How does a small protein hold on to a surface that is partly greasy and partly acidic? Nonpolar groups gain from being buried, while carboxylates give up their water reluctantly. That was the problem posed by this site on a nucleoside deaminase from Microbacterium sp., where leucines and alanines lie among aspartates and glutamates.

Here is the target: MLRVAKDEALAGLAEGGIPIGAALFDSAGRLLGSGHNRRVQDDDAAMHAETAAFHAAGRQRSYRDTTMVTTLSPCWYCSGLVRQFGIGRVIVGDDVSFLGGQDWLAENGVEVIVVNDPELISLMGAFIRDDPTLWNEDIGEG

And here is the starting design, a minibinder of 82 residues: SENLSPEEKKARLKKAKAIMGEAFETGKEPDVDDFTEEDLEEMISQLEKNMKKASPEARERLKKRRDRVLKVRKKLLKKKQQ

Co-folded model of the target and the binder:
Amino acid sequence: MLRVAKDEALAGLAEGGIPIGAALFDSAGRLLGSGHNRRVQDDDAAMHAETAAFHAAGRQRSYRDTTMVTTLSPCWYCSGLVRQFGIGRVIVGDDVSFLGGQDWLAENGVEVIVVNDPELISLMGAFIRDDPTLWNEDIGEG
Amino acid sequence: SENLSPEEKKARLKKAKAIMGEAFETGKEPDVDDFTEEDLEEMISQLEKNMKKASPEARERLKKRRDRVLKVRKKLLKKKQQ
């Protein structure tokens, strides 16, 4: 699961974008959709990795037993997406570089699994160090 | 010409981008056999498009990345001549 999100983050890096990836899986572990942050590529500030993965999954009858895997802790509105559609589990690749709404998710019945993959932390840390202006823009601090 | 569907070509390009992105992160040279000319040319085009929108500092980093992709493309073309 996390490998799909990591590959999405790396594809975003290759495009010159923010290297954050995500993927949505069904209860059988089948990939429903994946995506990465599109702020730079599409001039779309609202298209975070989680929203891109959710969009790529298309219309599902229910998201209740799905898993959202993301390379970075989900921000506030992506955490709202998880709650709104009842996504049951979130796997977080990196909660060191950024900590968004995952505690709120855990407090409200979402299973939150934190991996903290050293390669993902290194990837995100290098990006934040190299382009703090773009990063601050994406988290509303610009 | 290729027999791949548009979806299959899109999946191939995404995988190629993931491989190239890992090479950028690690500094290791990627295996040219993991790429097609078509996908490398698309990556170059996307980087050049993003360079036009970037700050001067970001543009310089993107130029270095684009130049690395060009180098991989050159190696691929040389291998095909053998």

None of these binders was made or assayed, so every structure and binding effect is a prediction. In each round, a script mutated the best design so far, which I'll call the parent sequence. Mutations always refer to the binder.

## Round 1: M20I and R61V

M20I with R61V likely left complex formation about the same. In binder helix 1, Ile20 settled against the target's Ala14, which methionine had only grazed. In helix 3, Val61 still touched the target's Asp130 but gave up arginine's hydrogen bond to that backbone and its salt bridge to Asp131. Gains may have offset losses, and the parent sequence stayed.

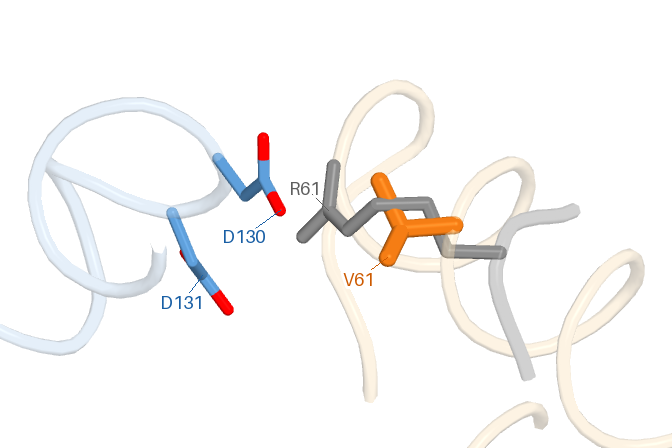
R61V near target Asp130 and Asp131, with the old side chain gray, the new one orange and target residues blue. Throughout, dashed lines are the polar contacts of just the one model drawn; the discussion ignores those that don't recur across predictions.

## Round 2: F24K and L62M

F24K and L62M on this target: a probable impairment. The binder's Phe24, in helix 1, had rested on target Ala14, and its Leu62, in helix 3, on target Gly16. The variant could not be placed reliably. A charge beside alanine may have been unwelcome, but either mutation could be responsible.

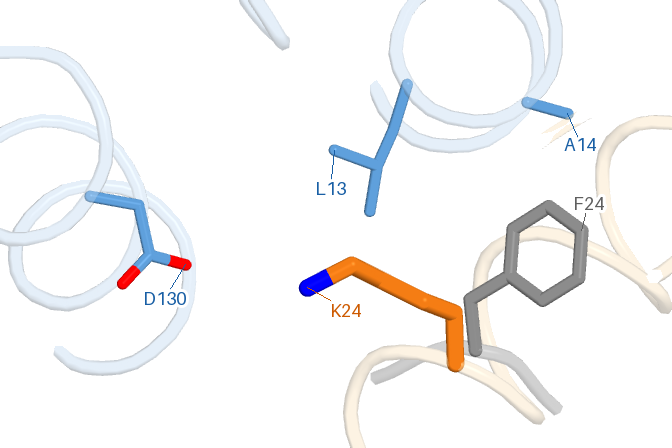
F24K with target Leu13, Ala14 and Asp130.

## Round 3: A18G

A18G, compared with the parent sequence, was predicted to reduce affinity sharply. Ala18, in binder helix 1, had packed against target Asp7, and with glycine no dependable binding mode emerged. Glycine removes the methyl group and makes a helix more flexible, and both effects may have mattered.

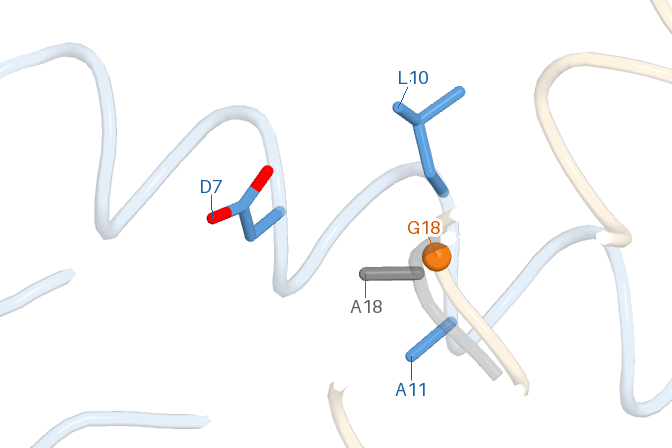
A18G beside target Asp7, Leu10 and Ala11.

## Round 4: G21D

G21D likely disfavored complex formation, and strongly. Gly21, in binder helix 1, had lain just within reach of the target's Leu10, Leu13 and Ala14. The variant's placement was uncertain, but a carboxylate facing that nonpolar patch would presumably shed water with no partner to compensate.

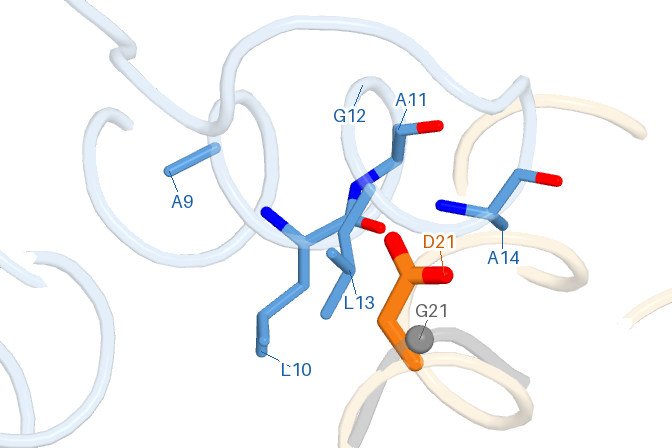
G21D, laid onto the parent's pose, with target Leu10, Leu13 and Ala14.

## Round 5: K17W

K17W was a probable impairment to binding. Lys17, in binder helix 1, had stretched along the target's Ala11, Ala14 and Glu15, forming a salt bridge with the glutamate. Tryptophan gave no trustworthy complex, perhaps because its rigid ring offers neither that flexible reach nor the charge.

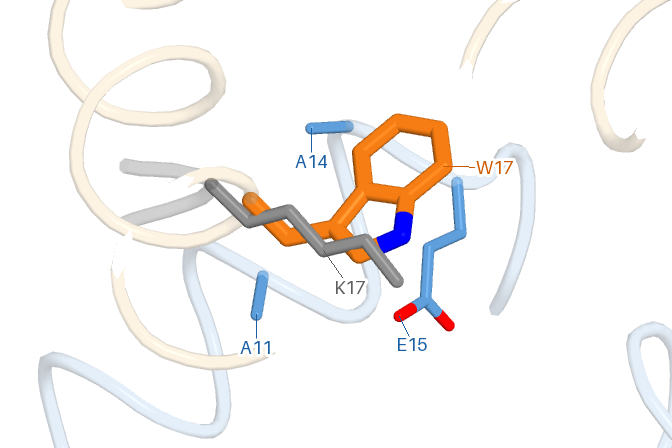
K17W with target Ala11, Ala14 and Glu15.

## Round 6: F24W and E25D

F24W with E25D was predicted to roughly preserve the parent's affinity. In binder helix 1, the larger ring at position 24 moved from target Ala14 to Leu13, while the shorter acid at 25 still met target Leu123. Both substitutions conserved the chemistry, which may explain the tolerance. Neither was kept.

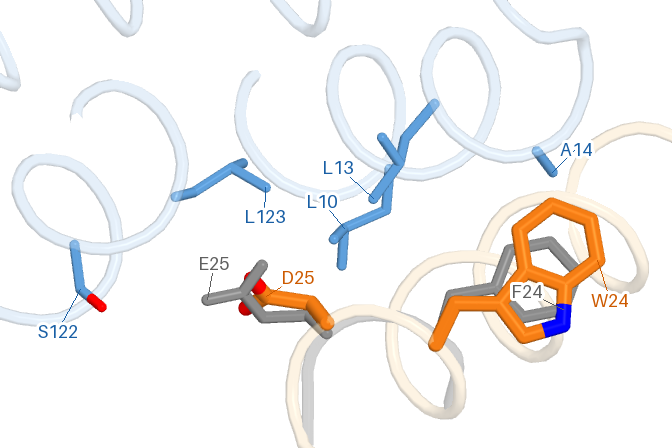
F24W and E25D near target Leu13, Ala14 and Leu123.

## Round 7: K17Y

K17Y likely disfavored complex formation by a wide margin. No convincing arrangement replaced the one in which the binder's lysine paired with target Glu15. With tyrosine faring badly as well as tryptophan, aromatic surface seemed a poor substitute for a slender cation.

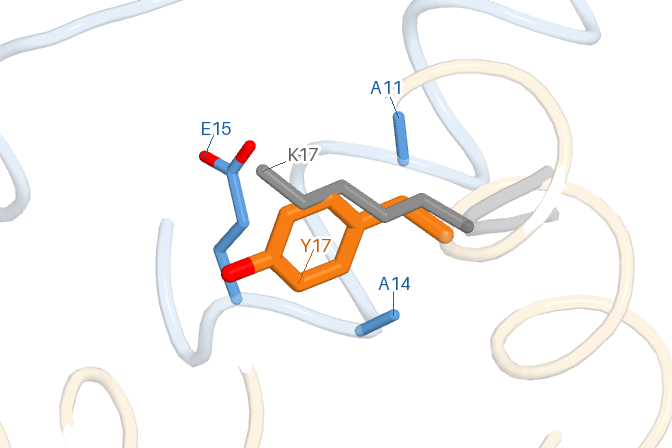
K17Y beside target Ala11, Ala14 and Glu15.

## Round 8: E22K and L47T

E22K and L47T together: a probable impairment, and a large one. In binder helix 1, Glu22 had leaned on target Leu10, while in helix 2, Leu47 had brushed target Ala14, Glu15 and Gly16. The variant had no reliable pose, and we can't separate the charge reversal from the loss of leucine.

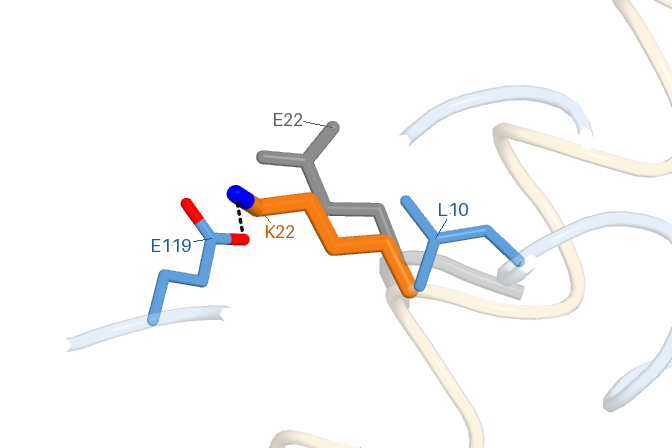
E22K with target Leu10 and Glu119.

## Round 9: L47A and K53N

L47A with K53N likely worked heavily against complex formation. Both sit in binder helix 2, where Lys53 had hydrogen-bonded to the backbone of target Val40 and paired with target Asp43. Asparagine is shorter and neutral, so it plausibly lost that anchor, though trimming the binder's Leu47 may also have hurt. The modelled complex was too uncertain to say.

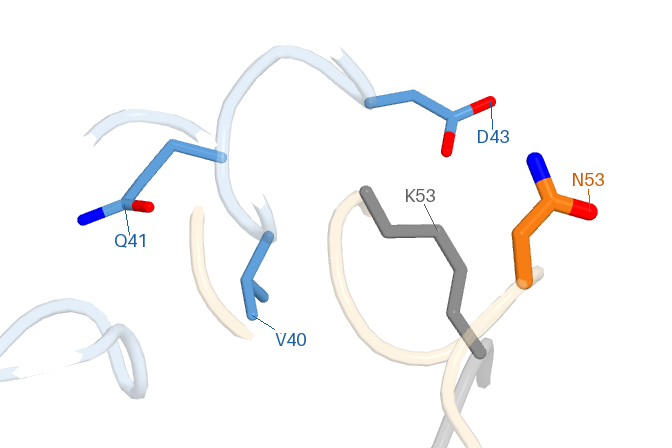
K53N near target Val40, Gln41 and Asp43.

## Round 10: K17P

K17P was predicted to reduce affinity relative to the parent sequence, and the binder found no clear position. Like the aromatics, proline cannot form lysine's salt bridge to target Glu15. It also lacks a backbone amide hydrogen and may have disturbed helix 1.

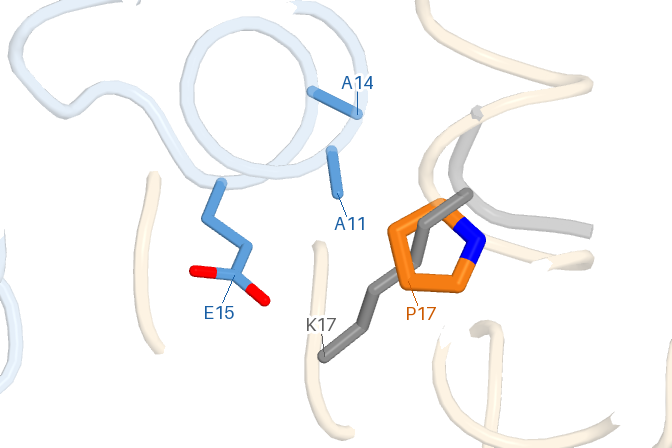
K17P with target Ala11, Ala14 and Glu15.

## Round 11: L47I

L47I on this target: a probable and severe impairment. The binder's leucine had only skimmed target Ala14, Glu15 and Gly16, yet its isomer could not be placed with confidence. Branching next to the backbone might fit helix 2 poorly, but the contacts don't explain so large an effect.

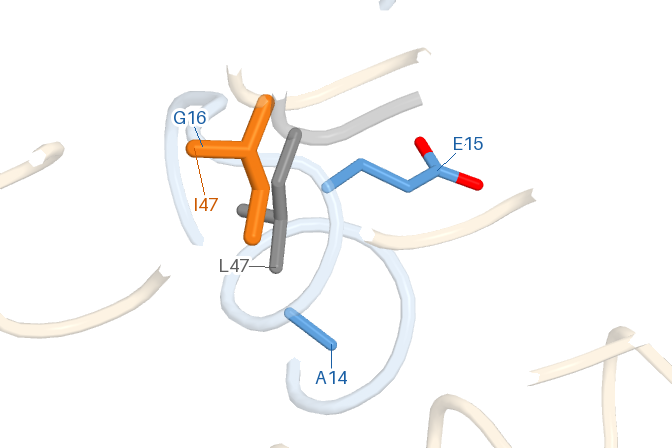
L47I beside target Ala14, Glu15 and Gly16.

## Round 12: A18V and G21M

A18V with G21M likely favored complex formation, and the pair entered the parent sequence. In binder helix 1, Val18 kept the contact with target Asp7 and reached Leu10 too. The binder's Met21 covered target Leu10, Leu13 and Ala14, which glycine had left almost untouched.

There were apparent costs: the binder's Phe24 and Glu25 lost their packing on target Ala14 and Leu123, and its Glu22 came close to the like charge of target Asp7. Burying the nonpolar patch presumably outweighed these, though this round alone can't divide the credit.

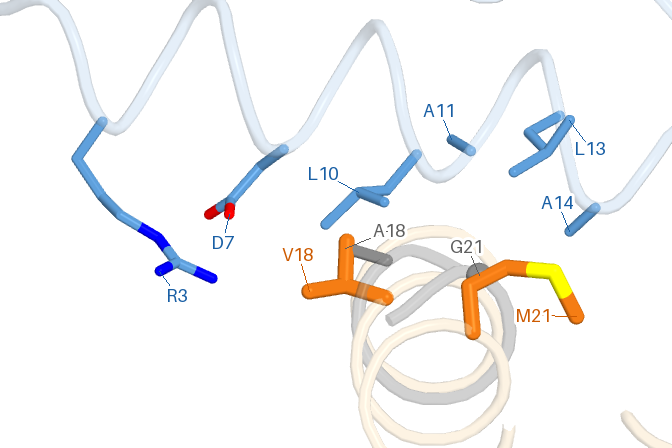
A18V and G21M with target Asp7, Leu10, Leu13 and Ala14.

## Round 13: N50V and Q81S

N50V with Q81S was predicted to enhance affinity over the new parent, and both were carried forward. In binder helix 2, Asn50 had hydrogen-bonded to the backbone of target Glu15 and touched Val40. Valine gave up that bond and nestled against target Gly16 and Val40, perhaps being cheaper to bury than an amide. Position 81, in binder helix 3, made no lasting target contact before or after, so valine is the likelier cause, though it was never tried alone.

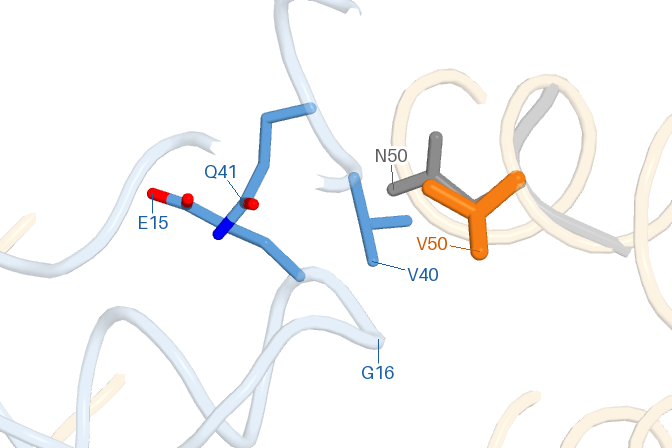
N50V near target Glu15, Gly16 and Val40.

## Round 14: E22L and L47F

E22L with L47F was a probable impairment, and a major one. The binder's Leu22 still met target Leu10 and removed the repulsion with Asp7, but lost the salt bridge that glutamate by now made to target Arg3. The binder's Phe47 pressed more closely than leucine on target Ala14 and Gly16, while its Arg65 lost a hydrogen bond to the backbone of target Leu13. The added packing apparently couldn't repay those polar losses.

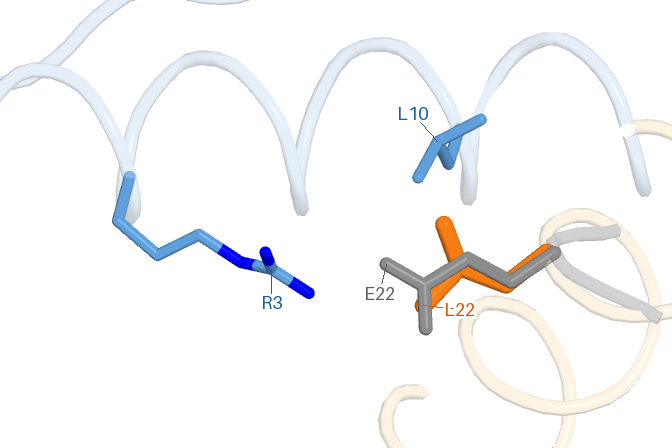
E22L with target Arg3 and Leu10.

## Round 15: Q46R

Q46R, set against the parent sequence, was predicted to weaken binding greatly. In binder helix 2, arginine lay against target Glu15, which glutamine had scarcely reached. Meanwhile the binder's Arg61 lost its hydrogen bond to the backbone of target Asp130. That hints at a shift across the interface, but hardly accounts for the size of the drop.

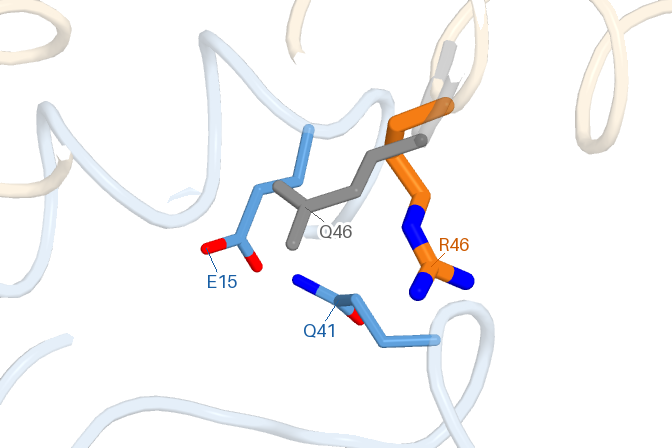
Q46R beside target Glu15 and Gln41.

## Round 16: M21G

M21G likely disfavored complex formation to a large degree. The reversion stripped away the side chain covering target Leu10, Leu13 and Ala14, and no credible pose remained. Because the binder kept Val18 and Val50, this round isolated Met21: the parent's predicted binding depended on it.

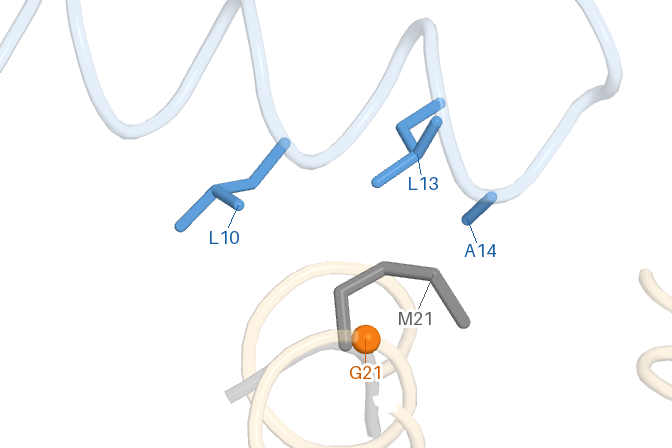
M21G, laid onto the parent's pose, with target Leu10, Leu13 and Ala14.

## Round 17: A58R

A58R on this target: a probable improvement, and it joined the parent sequence. In binder helix 3, alanine had made only glancing contact with target Asp131. Arginine formed a salt bridge there, packed against target Asp131 and Leu134, and hydrogen-bonded to the backbone of target Gly16. The binder's Leu47 also closed onto target Ala14. Arginine's long stem and charged tip seem well matched to a spot offering a leucine, an acid and a backbone carbonyl together.

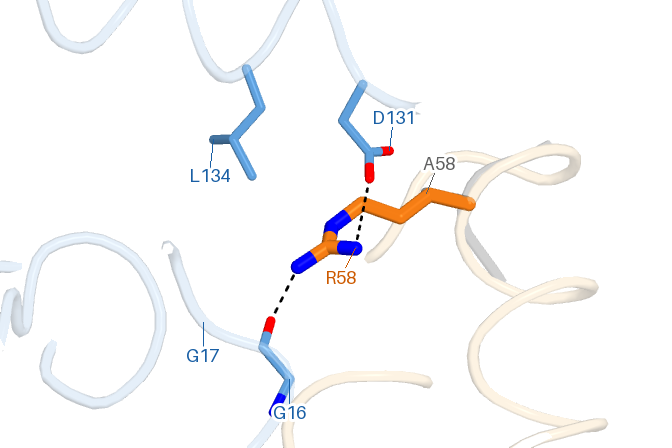
A58R with target Gly16, Asp131 and Leu134.

## Round 18: V18I and R58E

V18I with R58E was predicted to lower affinity compared with that parent. The binder's Ile18 touched target Asp7 and Leu10 as valine had, but its Glu58 lost arginine's interactions and put a negative charge beside target Asp131. Other contacts rearranged, and the binder's Arg61 lost its backbone bond to target Asp130. The charge reversal is the natural suspect, although isoleucine can't be cleared.

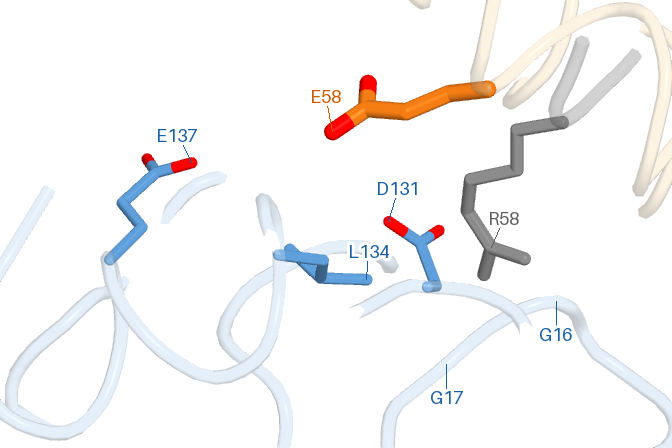
R58E near target Gly16, Asp131 and Leu134.

## Round 19: E25R and K53L

E25R with K53L likely made complex formation much less favorable. In binder helix 1, Arg25 hydrogen-bonded to target Ser122 and rested on Leu123, where glutamate had merely grazed target Leu10. In helix 2, however, Leu53 lost lysine's hold on target Val40 and Asp43, and the binder's Leu47 slipped off target Ala14. The new contacts seemingly counted for less than the old.

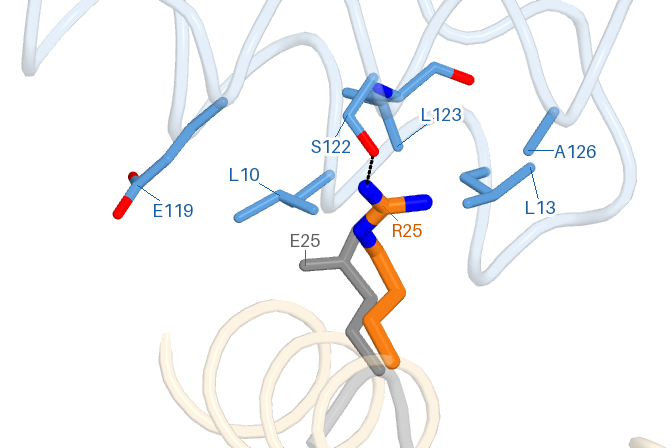
E25R with target Leu10, Ser122 and Leu123.

## What this target wants

The best design came from round 17 and carried A18V, G21M, N50V, A58R and Q81S. It was predicted to bind far better than the starting design, with a confidently modelled interface.

Here is its sequence: SENLSPEEKKARLKKAKVIMMEAFETGKEPDVDDFTEEDLEEMISQLEKVMKKASPERRERLKKRRDRVLKVRKKLLKKKSQ

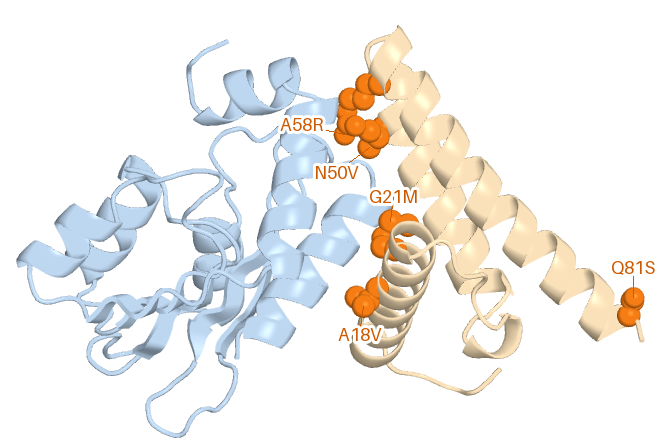
The final complex, with the target pale blue, the binder pale orange and side chains that differ from the start as orange spheres.

So what did the predictions favor? They favored nonpolar side chains over the target's nonpolar patches, most clearly the binder's Met21 across target Leu10, Leu13 and Ala14. Valines suited binder positions 18 and 50, though each arrived with another mutation. Leucine was the safest choice at binder position 47, where every replacement, alone or paired, fared much worse.

Around that core, they favored long, charged side chains with specific partners. The best evidence was for the binder's Lys17 at target Glu15 and its Arg58 at target Asp131. Paired mutations also suggested keeping its Lys53 at target Asp43 and its Glu22 at target Arg3. The binder's Lys14, Arg61 and Arg65 completed the modelled interface at target Glu8, the Asp130–Asp131 loop and Leu13, respectively, although Arg61 was replaceable in one paired change.

The predictions argued against glycine at binder positions 18 or 21, an acid facing the nonpolar patch or target Asp131, and aromatics or proline at binder position 17. Nor was added positive charge enough, as Q46R showed. They favored cations whose stems could lie along the target while their tips reached a carboxylate.